User: One arginine on my target, a DUF982 domain-containing protein, pairs with two acidic side chains of an 88-residue minibinder. What surrounds it?

Target sequence: MNDRMFDSPVFIKNGNNFIQEIACLEDALEFLYEWPKPRRTPIYHTAVRACQHAFQSDYPLAFAKSAFEGFARSAKVLEELAVPPAWMTSRNSGHGGKVA

Starting binder: MAKKKYSWKEAKKRIKKEMKKQTKKIAKKLSPKQLKAFLALIPLLDIFLEVLDDIAEESDEDEVDEDTFEQLLKYIEFIIDFFKKKIQ

Modelled complex:
């Protein structure tokens, strides 16, 4: 089991009413690494580095989660509902900021 | 009107000053419990400054124009405001 599980998932929208669940640090890093290069803002890079520090146990996991949420909000992909309906959620990997 | 330019060193210095100003302004309004949670923001702001160093190293220009500097300030305000909302 990955000890880097978030206390609650972060939910990422795409433009077609699908929701991607980001449940752990590994999920967040995979999403960030696939994010399109032209859209990588300083907030994006801050979130990447915060998550990398947390992966190395150099930064608290909860704060890395918050940095990722900040990025997702800045990119307008953060789903802010507490628990989206199951029909909106996809367990398959998203394509880093692309609509599926 | 002519656009101002800043060295990356001066831009970073001004950004750090604004970070301190904004965090102090918010901290004055927080309960002790909220303040403890808000202080987690400080290491994240340090990470943002590391990102600025990387951006400066990758830039072909030694200077930052006013529009870019204002955008950097907006990123700082966004980060601080996001954390403020999470603790409230």
């Amino acid at each position: 089991m990955n000890d880097r599980m978030f206390d609650s998932p972060v939910f990422i929208k795409n433009g077609n009413n699908f929701i991607q669940e980001i449940a752990c640090l590994e999920d967040a890093l995979e999403f960030l690494y696939e994010w399109p290069k032209p859209r990588r803002t300083p907030i994006y890079h801050t979130a990447v580095r915060a998550c990398q520090h947390a992966f190395q146990s150099d930064y608290p996991l909860a704060f890395a989660k918050s940095a990722f949420e900040g990025f997702a909000r800045s990119a307008k992909v953060l789903e802010e509902l507490a628990v989206p309906p199951a029909w909106m959620t996809s367990r398959n990997s998203g394509h880093g900021g692309k609509v599926a | 009107m002519a656009k101002k330019k800043y060295s990356w060193k001066e831009a970073k210095k001004r950004i750090k000053k604004e970070m301190k100003k904004q965090t102090k302004k918010i901290a004055k309004k927080l309960s002790p419990k909220q303040l403890k949670a808000f202080l987690a923001l400080i290491p994240l702001l340090d990470i943002f400054l590391e990102v600025l160093d990387d951006i400066a190293e990758e830039s072909d220009e030694d200077e930052v124009d006013e529009d870019t500097f204002e955008q950097l300030l907006k990123y700082i305000e966004f980060i601080i405001d996001f954390f403020k909302k999470k603790i409230q």

Advisor: That is target Arg49, paired with binder Glu50 and Asp54. Nearby, the binder's second and third helices cover a largely helical surface that includes target Pro42, Ile43, Phe63 and Gly70. All structures and outcomes here are computed, not measured.

User: Call the best design so far the template, and build each candidate on it. Binder Leu52, in helix 2, has no consistent target contact. Does L52I strengthen, weaken or preserve binding?

Advisor: Weakens it, by this prediction, so leucine stays. Isoleucine finds no steady partner either, and a backbone hydrogen bond between binder Glu50 and target Arg49 disappears. Branching near the backbone may disturb the helix.

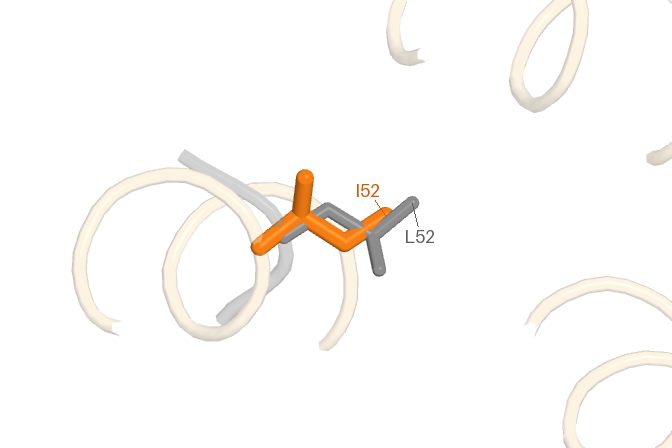
L52I, with no target residue near enough to draw; close-ups show old side chains in gray, new ones in orange and target residues in blue. In every panel, a dashed line is a polar contact in that particular model; the description keeps to bonds found in a majority of the models.

User: Binder Tyr75, in helix 3, lies against target Thr41, Pro42 and Ile43. Is Y75R bad news for binding?

Advisor: Yes, the prediction is far worse, and no reliable pose emerges. A flexible, charged arginine probably makes a poor substitute for a ring on this mostly nonpolar patch.

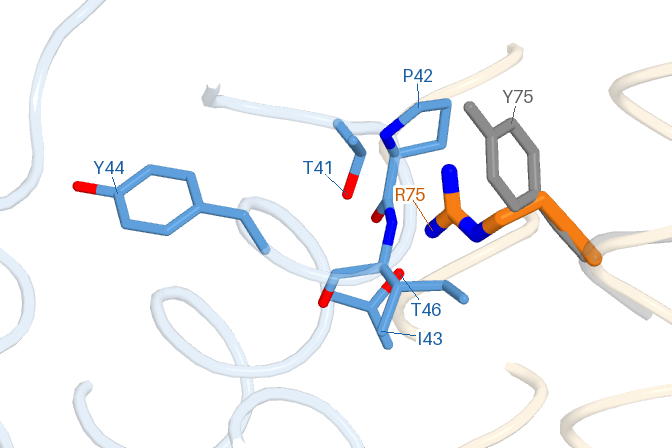
Y75R laid onto the earlier pose, near target Thr41, Pro42 and Ile43.

User: Binder Phe82, also in helix 3, meets target Glu69, Gly70 and Arg73. If the template acquires both Y75R and F82M, which way does binding move?

Advisor: Sharply downward, the prediction says, again without a dependable pose. Y75R does that alone, so the methionine's effect is unknown.

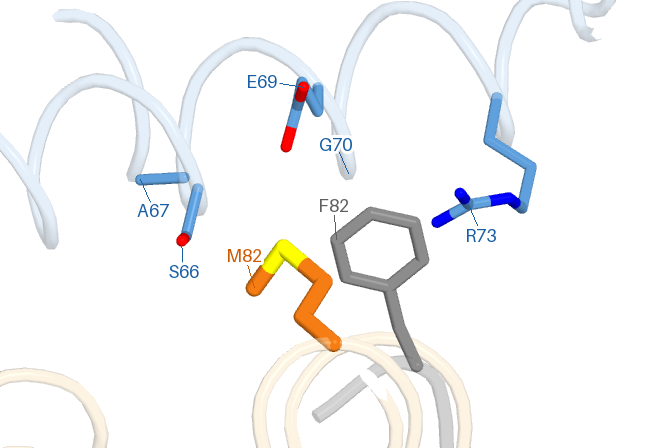
F82M with target Ser66, Glu69, Gly70 and Arg73.

User: Binder Ile79, in helix 3, touches target Ile43. Does I79L strengthen the binder's hold?

Advisor: Yes, predicted binding strengthens, and I79L enters the template. Leucine touches the same residue, so the contacts don't explain the gain, though leucine generally suits helices better.

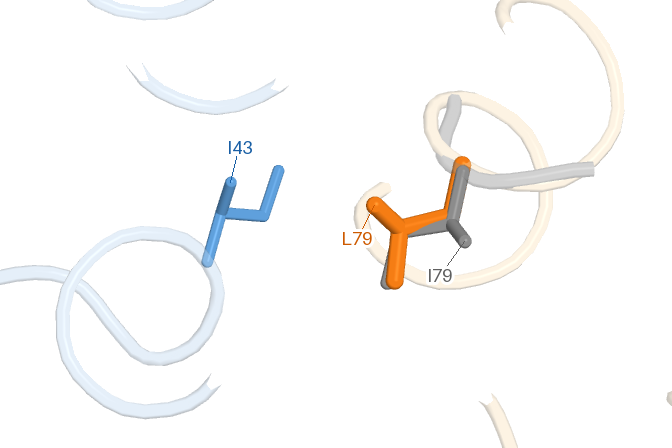
I79L beside target Ile43.

User: Binder Val51, in helix 2, sits against target Pro42, His45 and Thr46. Is V51S a gain-of-affinity change?

Advisor: No, it greatly reduces predicted affinity. Serine keeps only target His45, which binder Ile55 now also reaches, and binder Leu44 loses a backbone hydrogen bond with target Tyr59. A small polar group probably leaves this spot underfilled.

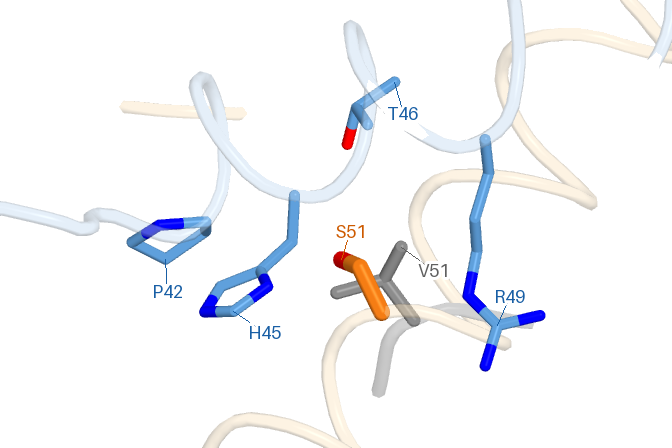
V51S among target Pro42, His45, Thr46 and Arg49.

User: What is your estimate for Y75L, which replaces the binder's ring on target Thr41, Pro42 and Ile43?

Advisor: Binding weakens, by this prediction. Leucine keeps target Pro42 and Ile43 but loses Thr41. It seems to suit the patch better than arginine, while covering less than a ring.

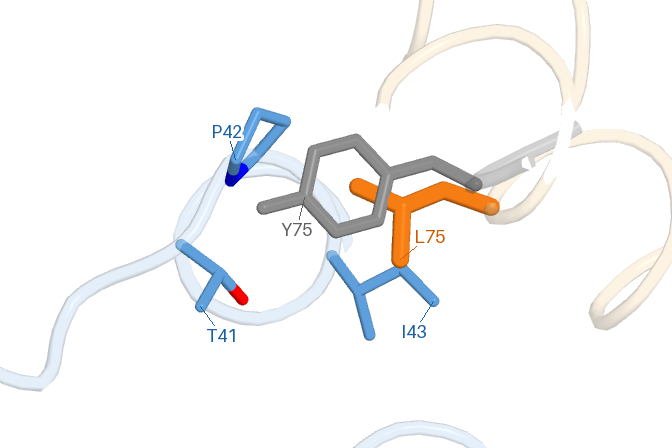
Y75L against target Thr41, Pro42 and Ile43.

User: Binder Ala40, in helix 2, rests on target Phe63. Is A40L bad news?

Advisor: Neither good nor bad, as modelled, so alanine stays. Leucine adds target Ala62, and binder Leu44 reaches target Phe63, but the extra contact brings no evident benefit.

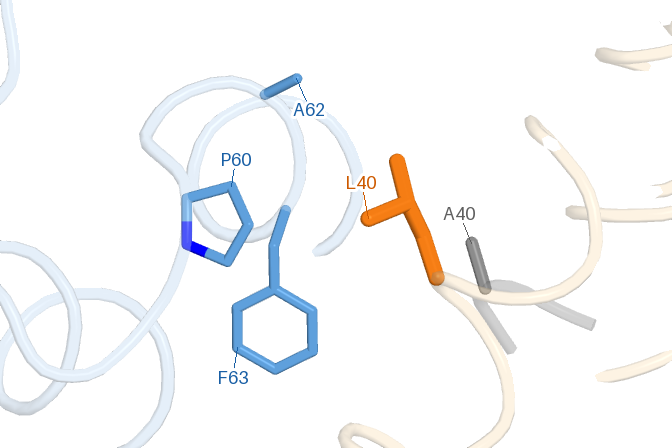
A40L near target Pro60, Ala62 and Phe63.

User: Binder Phe78, in helix 3, spans target Ile43, Gly70, Arg73 and Ser74. Where would binding go with F78T?

Advisor: Steeply downward, in the prediction. Threonine only grazes target Gly70 and Arg73, and new contacts along binder helix 2 don't compensate. Glycine leaves a shallow surface that a ring can cover and threonine is probably too short to fill.

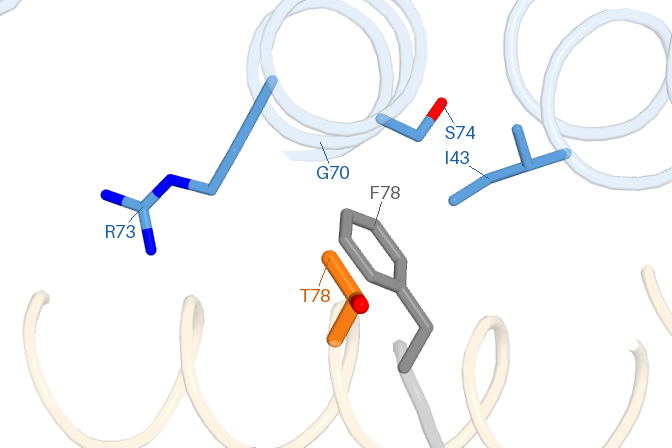
F78T with target Ile43, Gly70, Arg73 and Ser74.

User: Does F82I, replacing the binder's ring on target Glu69, Gly70 and Arg73, tighten the hold?

Advisor: No, modelled binding gets much weaker. Isoleucine touches only target Ser66, and the pose shifts, with binder Leu44, Ile47 and Phe48 each losing a contact as others form. The ring's reach may help seat helix 3.

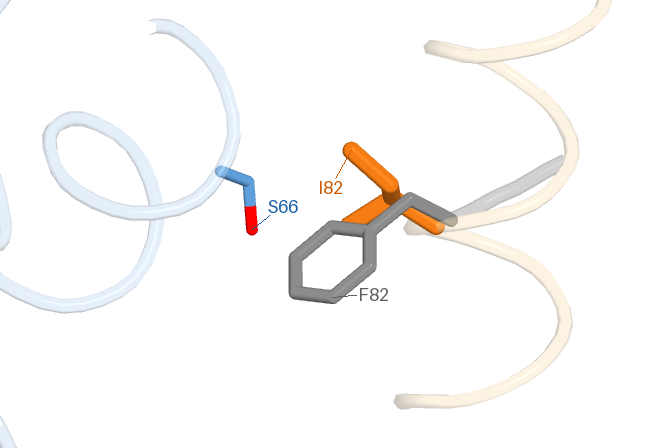
F82I near target Ser66, with the old binder laid onto the new pose.

User: Binder Tyr75 still lies on target Thr41, Pro42 and Ile43. Does Y75F, removing its hydroxyl, gain affinity?

Advisor: Yes, predicted affinity improves, and the template takes Y75F. The pose shifts, putting the ring on target Ile43, Thr46 and Gly70. Among other rearrangements, binder Trp8 reaches target Pro42 and binder Glu50 loses its salt bridge. Without a hydroxyl to satisfy, the ring can plausibly settle into a more buried spot.

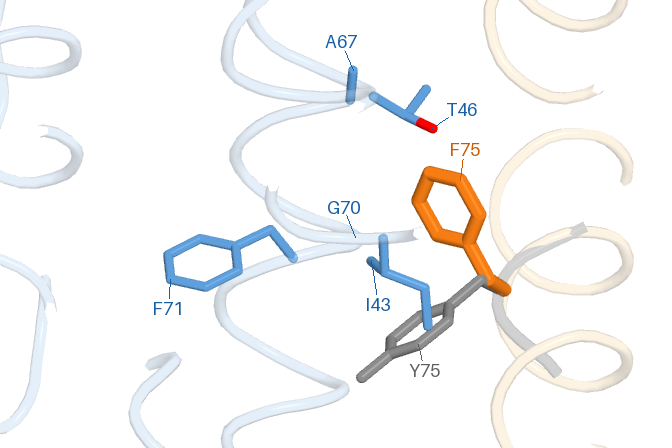
Y75F near target Ile43, Thr46 and Gly70, with the old binder laid onto the new pose.

User: Binder Leu41, in helix 2, just brushes target Phe63. Does L41F strengthen, weaken or preserve binding?

Advisor: Preserves it, by this prediction, and leucine stays. The new ring and binder Leu44 both engage target Phe63, but binder Ala40 lets go of it, perhaps an even trade.

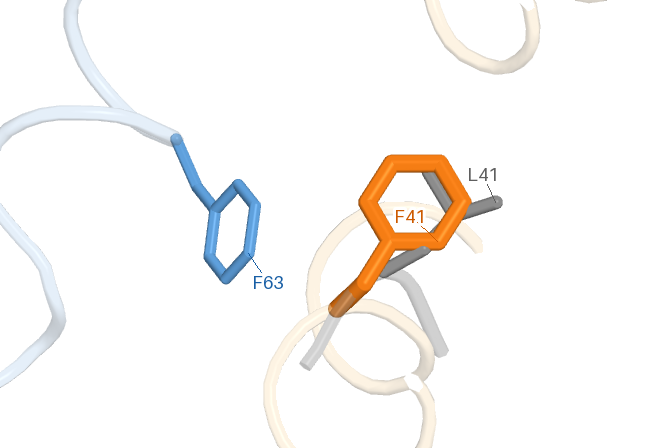
L41F beside target Phe63.

User: Binder Ala37, a turn earlier, also hardly reaches target Phe63. Is A37V bad news?

Advisor: No, it's good news for predicted binding, and A37V joins the template. Valine and binder Leu44 now both meet target Phe63. A little more nonpolar bulk seems to close a gap beside that ring.

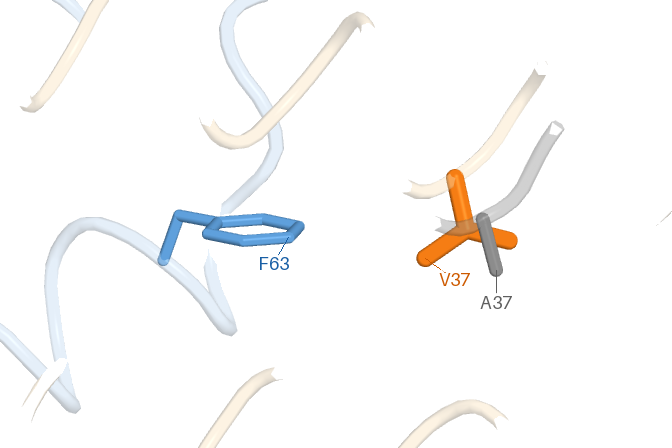
A37V next to target Phe63.

User: Binder Phe48, in helix 2, covers target Pro42 and Thr46, while binder Phe78 now covers target Glu69, Gly70 and Arg73. Which way would F48E with F78L move binding?

Advisor: Far downward, as computed, with no trustworthy pose. Burying a charge and removing the ring over target Gly70 could each be costly, but their effects can't be separated.

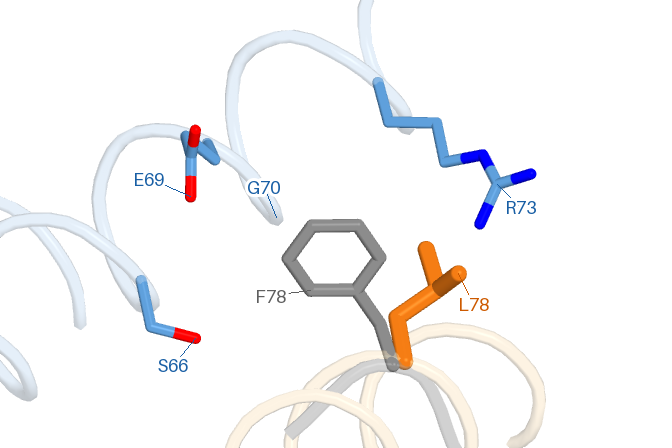
F78L laid onto the earlier pose, with target Ser66, Glu69, Gly70 and Arg73.

User: Binder Val51 now touches target Pro42, His45 and Arg49. Does V51S strengthen the hold on this template?

Advisor: No, predicted binding is again much weaker, and this time the binder can't be placed reliably. Both poses appear to need nonpolar bulk here.

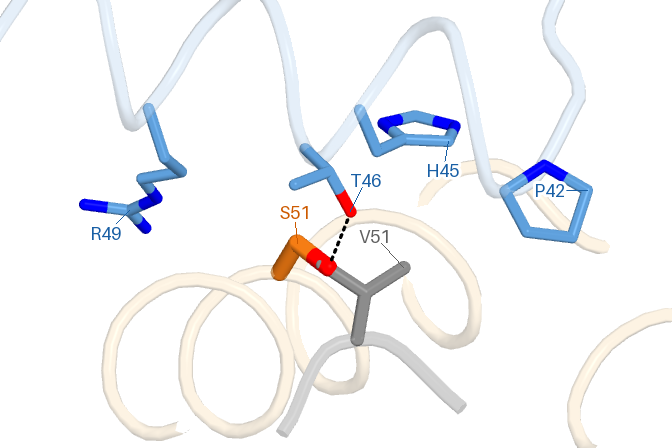
V51S with target Pro42, His45, Thr46 and Arg49.

User: Binder Lys3, in a loop, has no lasting target contact, and binder Pro43, in helix 2, touches target Tyr59. Do K3N and P43F together gain affinity?

Advisor: Yes, computed affinity improves, and both enter the template. Binder Phe43 meets target His53 as well as Tyr59, and binder Glu50 regains its salt bridge to target Arg49. Binder Asn3 has no steady partner, so aromatic packing is the likelier cause, though neither change is tried alone.

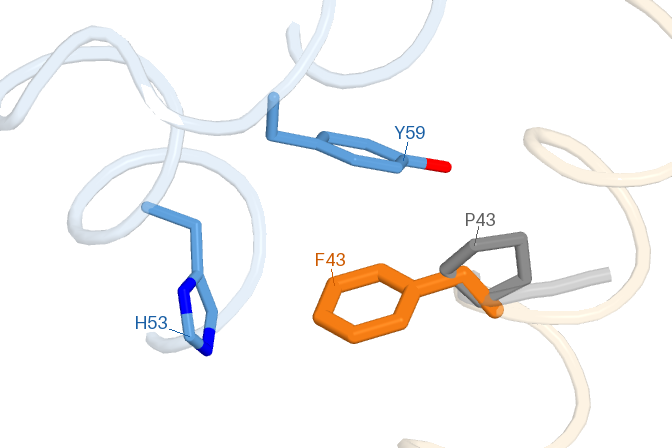
P43F with target His53 and Tyr59.

User: Binder Ile55, in helix 2, rests on target Pro42, and binder Gln71, in helix 3, skims target Ile43 and Ser74. What is your estimate for I55V with Q71E?

Advisor: Predicted binding is preserved, and neither is kept. The glutamate forms a salt bridge with target Lys76, while valine scarcely reaches target Pro42 and binder Leu72 loses it. The new charge pair may offset the lost packing.

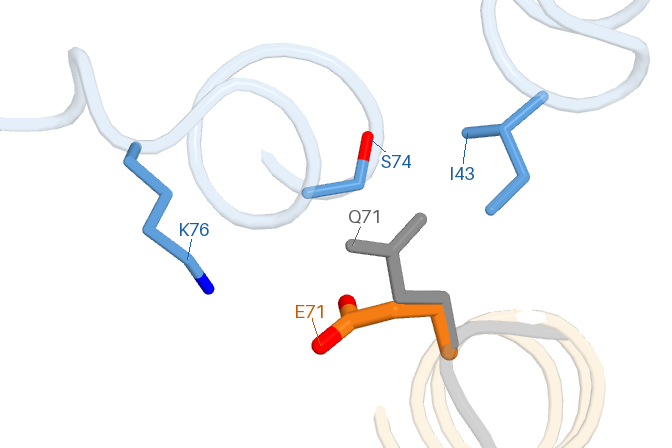
Q71E near target Ile43, Ser74 and Lys76.

User: Binder Asp54, in helix 2, forms a salt bridge with target Arg49. Is D54E bad news?

Advisor: No, it is neutral in the prediction, so aspartate stays. Glutamate makes the same bridge, suggesting that the flexible arginine accommodates either length.

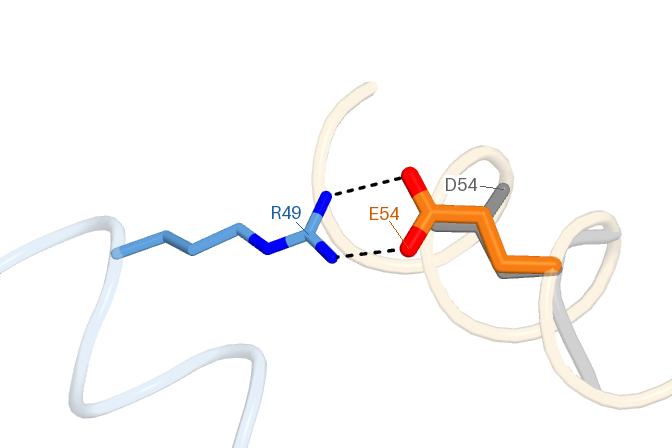
D54E beside target Arg49.

User: Binder Leu72, in helix 3, contacts target Pro42 and Ile43, and binder Phe78 lies over target Glu69, Gly70 and Arg73. Where would L72F with F78H take binding?

Advisor: Probably nowhere; the prediction stays flat and the template stands. Binder Phe72 keeps leucine's partners. Histidine rests on target Glu69 and Gly70 and hydrogen bonds to Ser66, Arg73 and the backbone of Ser66 and Gly70. A flat polar ring may be able to stand in for phenylalanine.

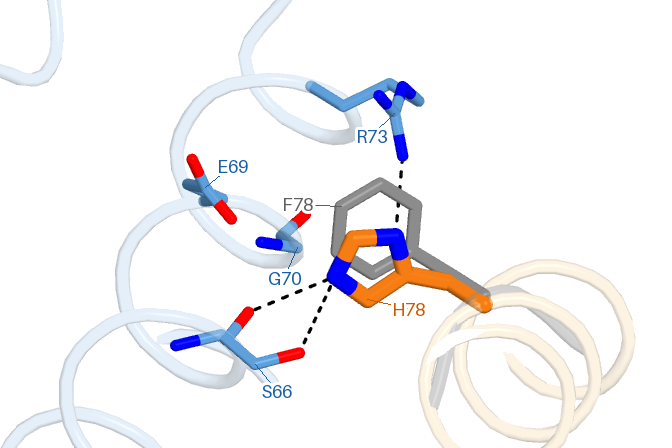
F78H with target Ser66, Glu69, Gly70 and Arg73.

User: Does L72F alone, at that contact with target Pro42 and Ile43, strengthen the hold?

Advisor: No, modelled binding stays roughly where it was, and leucine remains. The ring reaches the same two residues. This suggests that F78H is also close to neutral.

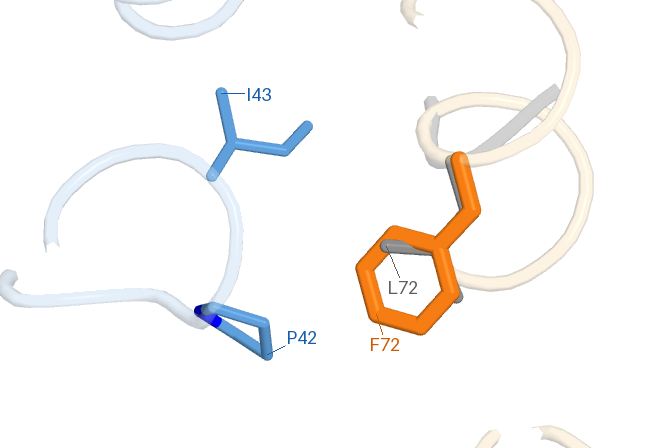
L72F against target Pro42 and Ile43.

User: Which design is best overall?

Advisor: The one carrying K3N, A37V, P43F, Y75F and I79L. It is predicted to bind far better than the start, with a confidently modelled interface.

Its sequence: MANKKYSWKEAKKRIKKEMKKQTKKIAKKLSPKQLKVFLALIFLLDIFLEVLDDIAEESDEDEVDEDTFEQLLKFIEFLIDFFKKKIQ

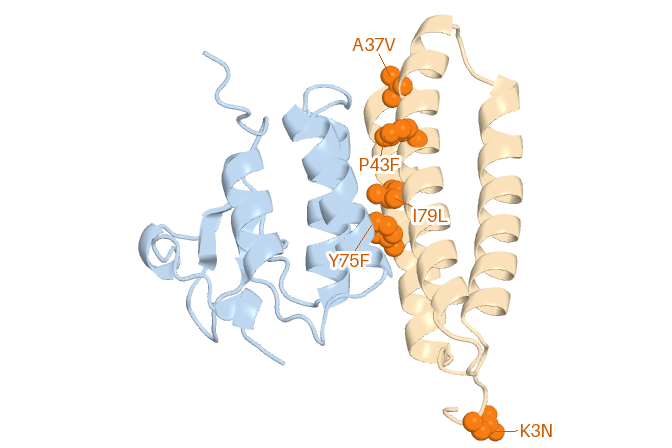
The final complex, with the target pale blue, the binder pale orange and side chains that differ from the start as orange spheres.

User: What does this target want from a binder?

Advisor: The predictions favor a broad nonpolar face with well-placed rings. On binder helix 3, that means phenylalanine at 75 against target Ile43, Thr46 and Gly70, a ring at 78 over target Gly70, and leucine at 79. They also favor keeping binder Phe82, which ends up on target Ala62, Phe63 and Ser66.

On helix 2, they favor binder Val37 against target Phe63, Val51 against target Pro42 and His45, and probably Phe43 against target His53 and Tyr59. The best design also retains Phe48 over target Pro42, and acids at 50 and 54 for target Arg49, with either acid serving at 54.

In the binder, the predictions argue against serine at 51, isoleucine at 52 or 82, arginine or leucine at 75, threonine at 78, and F48E combined with F78L. The larger side chains tried at 40, 41 and 72 bring no expected gain, so added bulk or contact alone is a poor guide.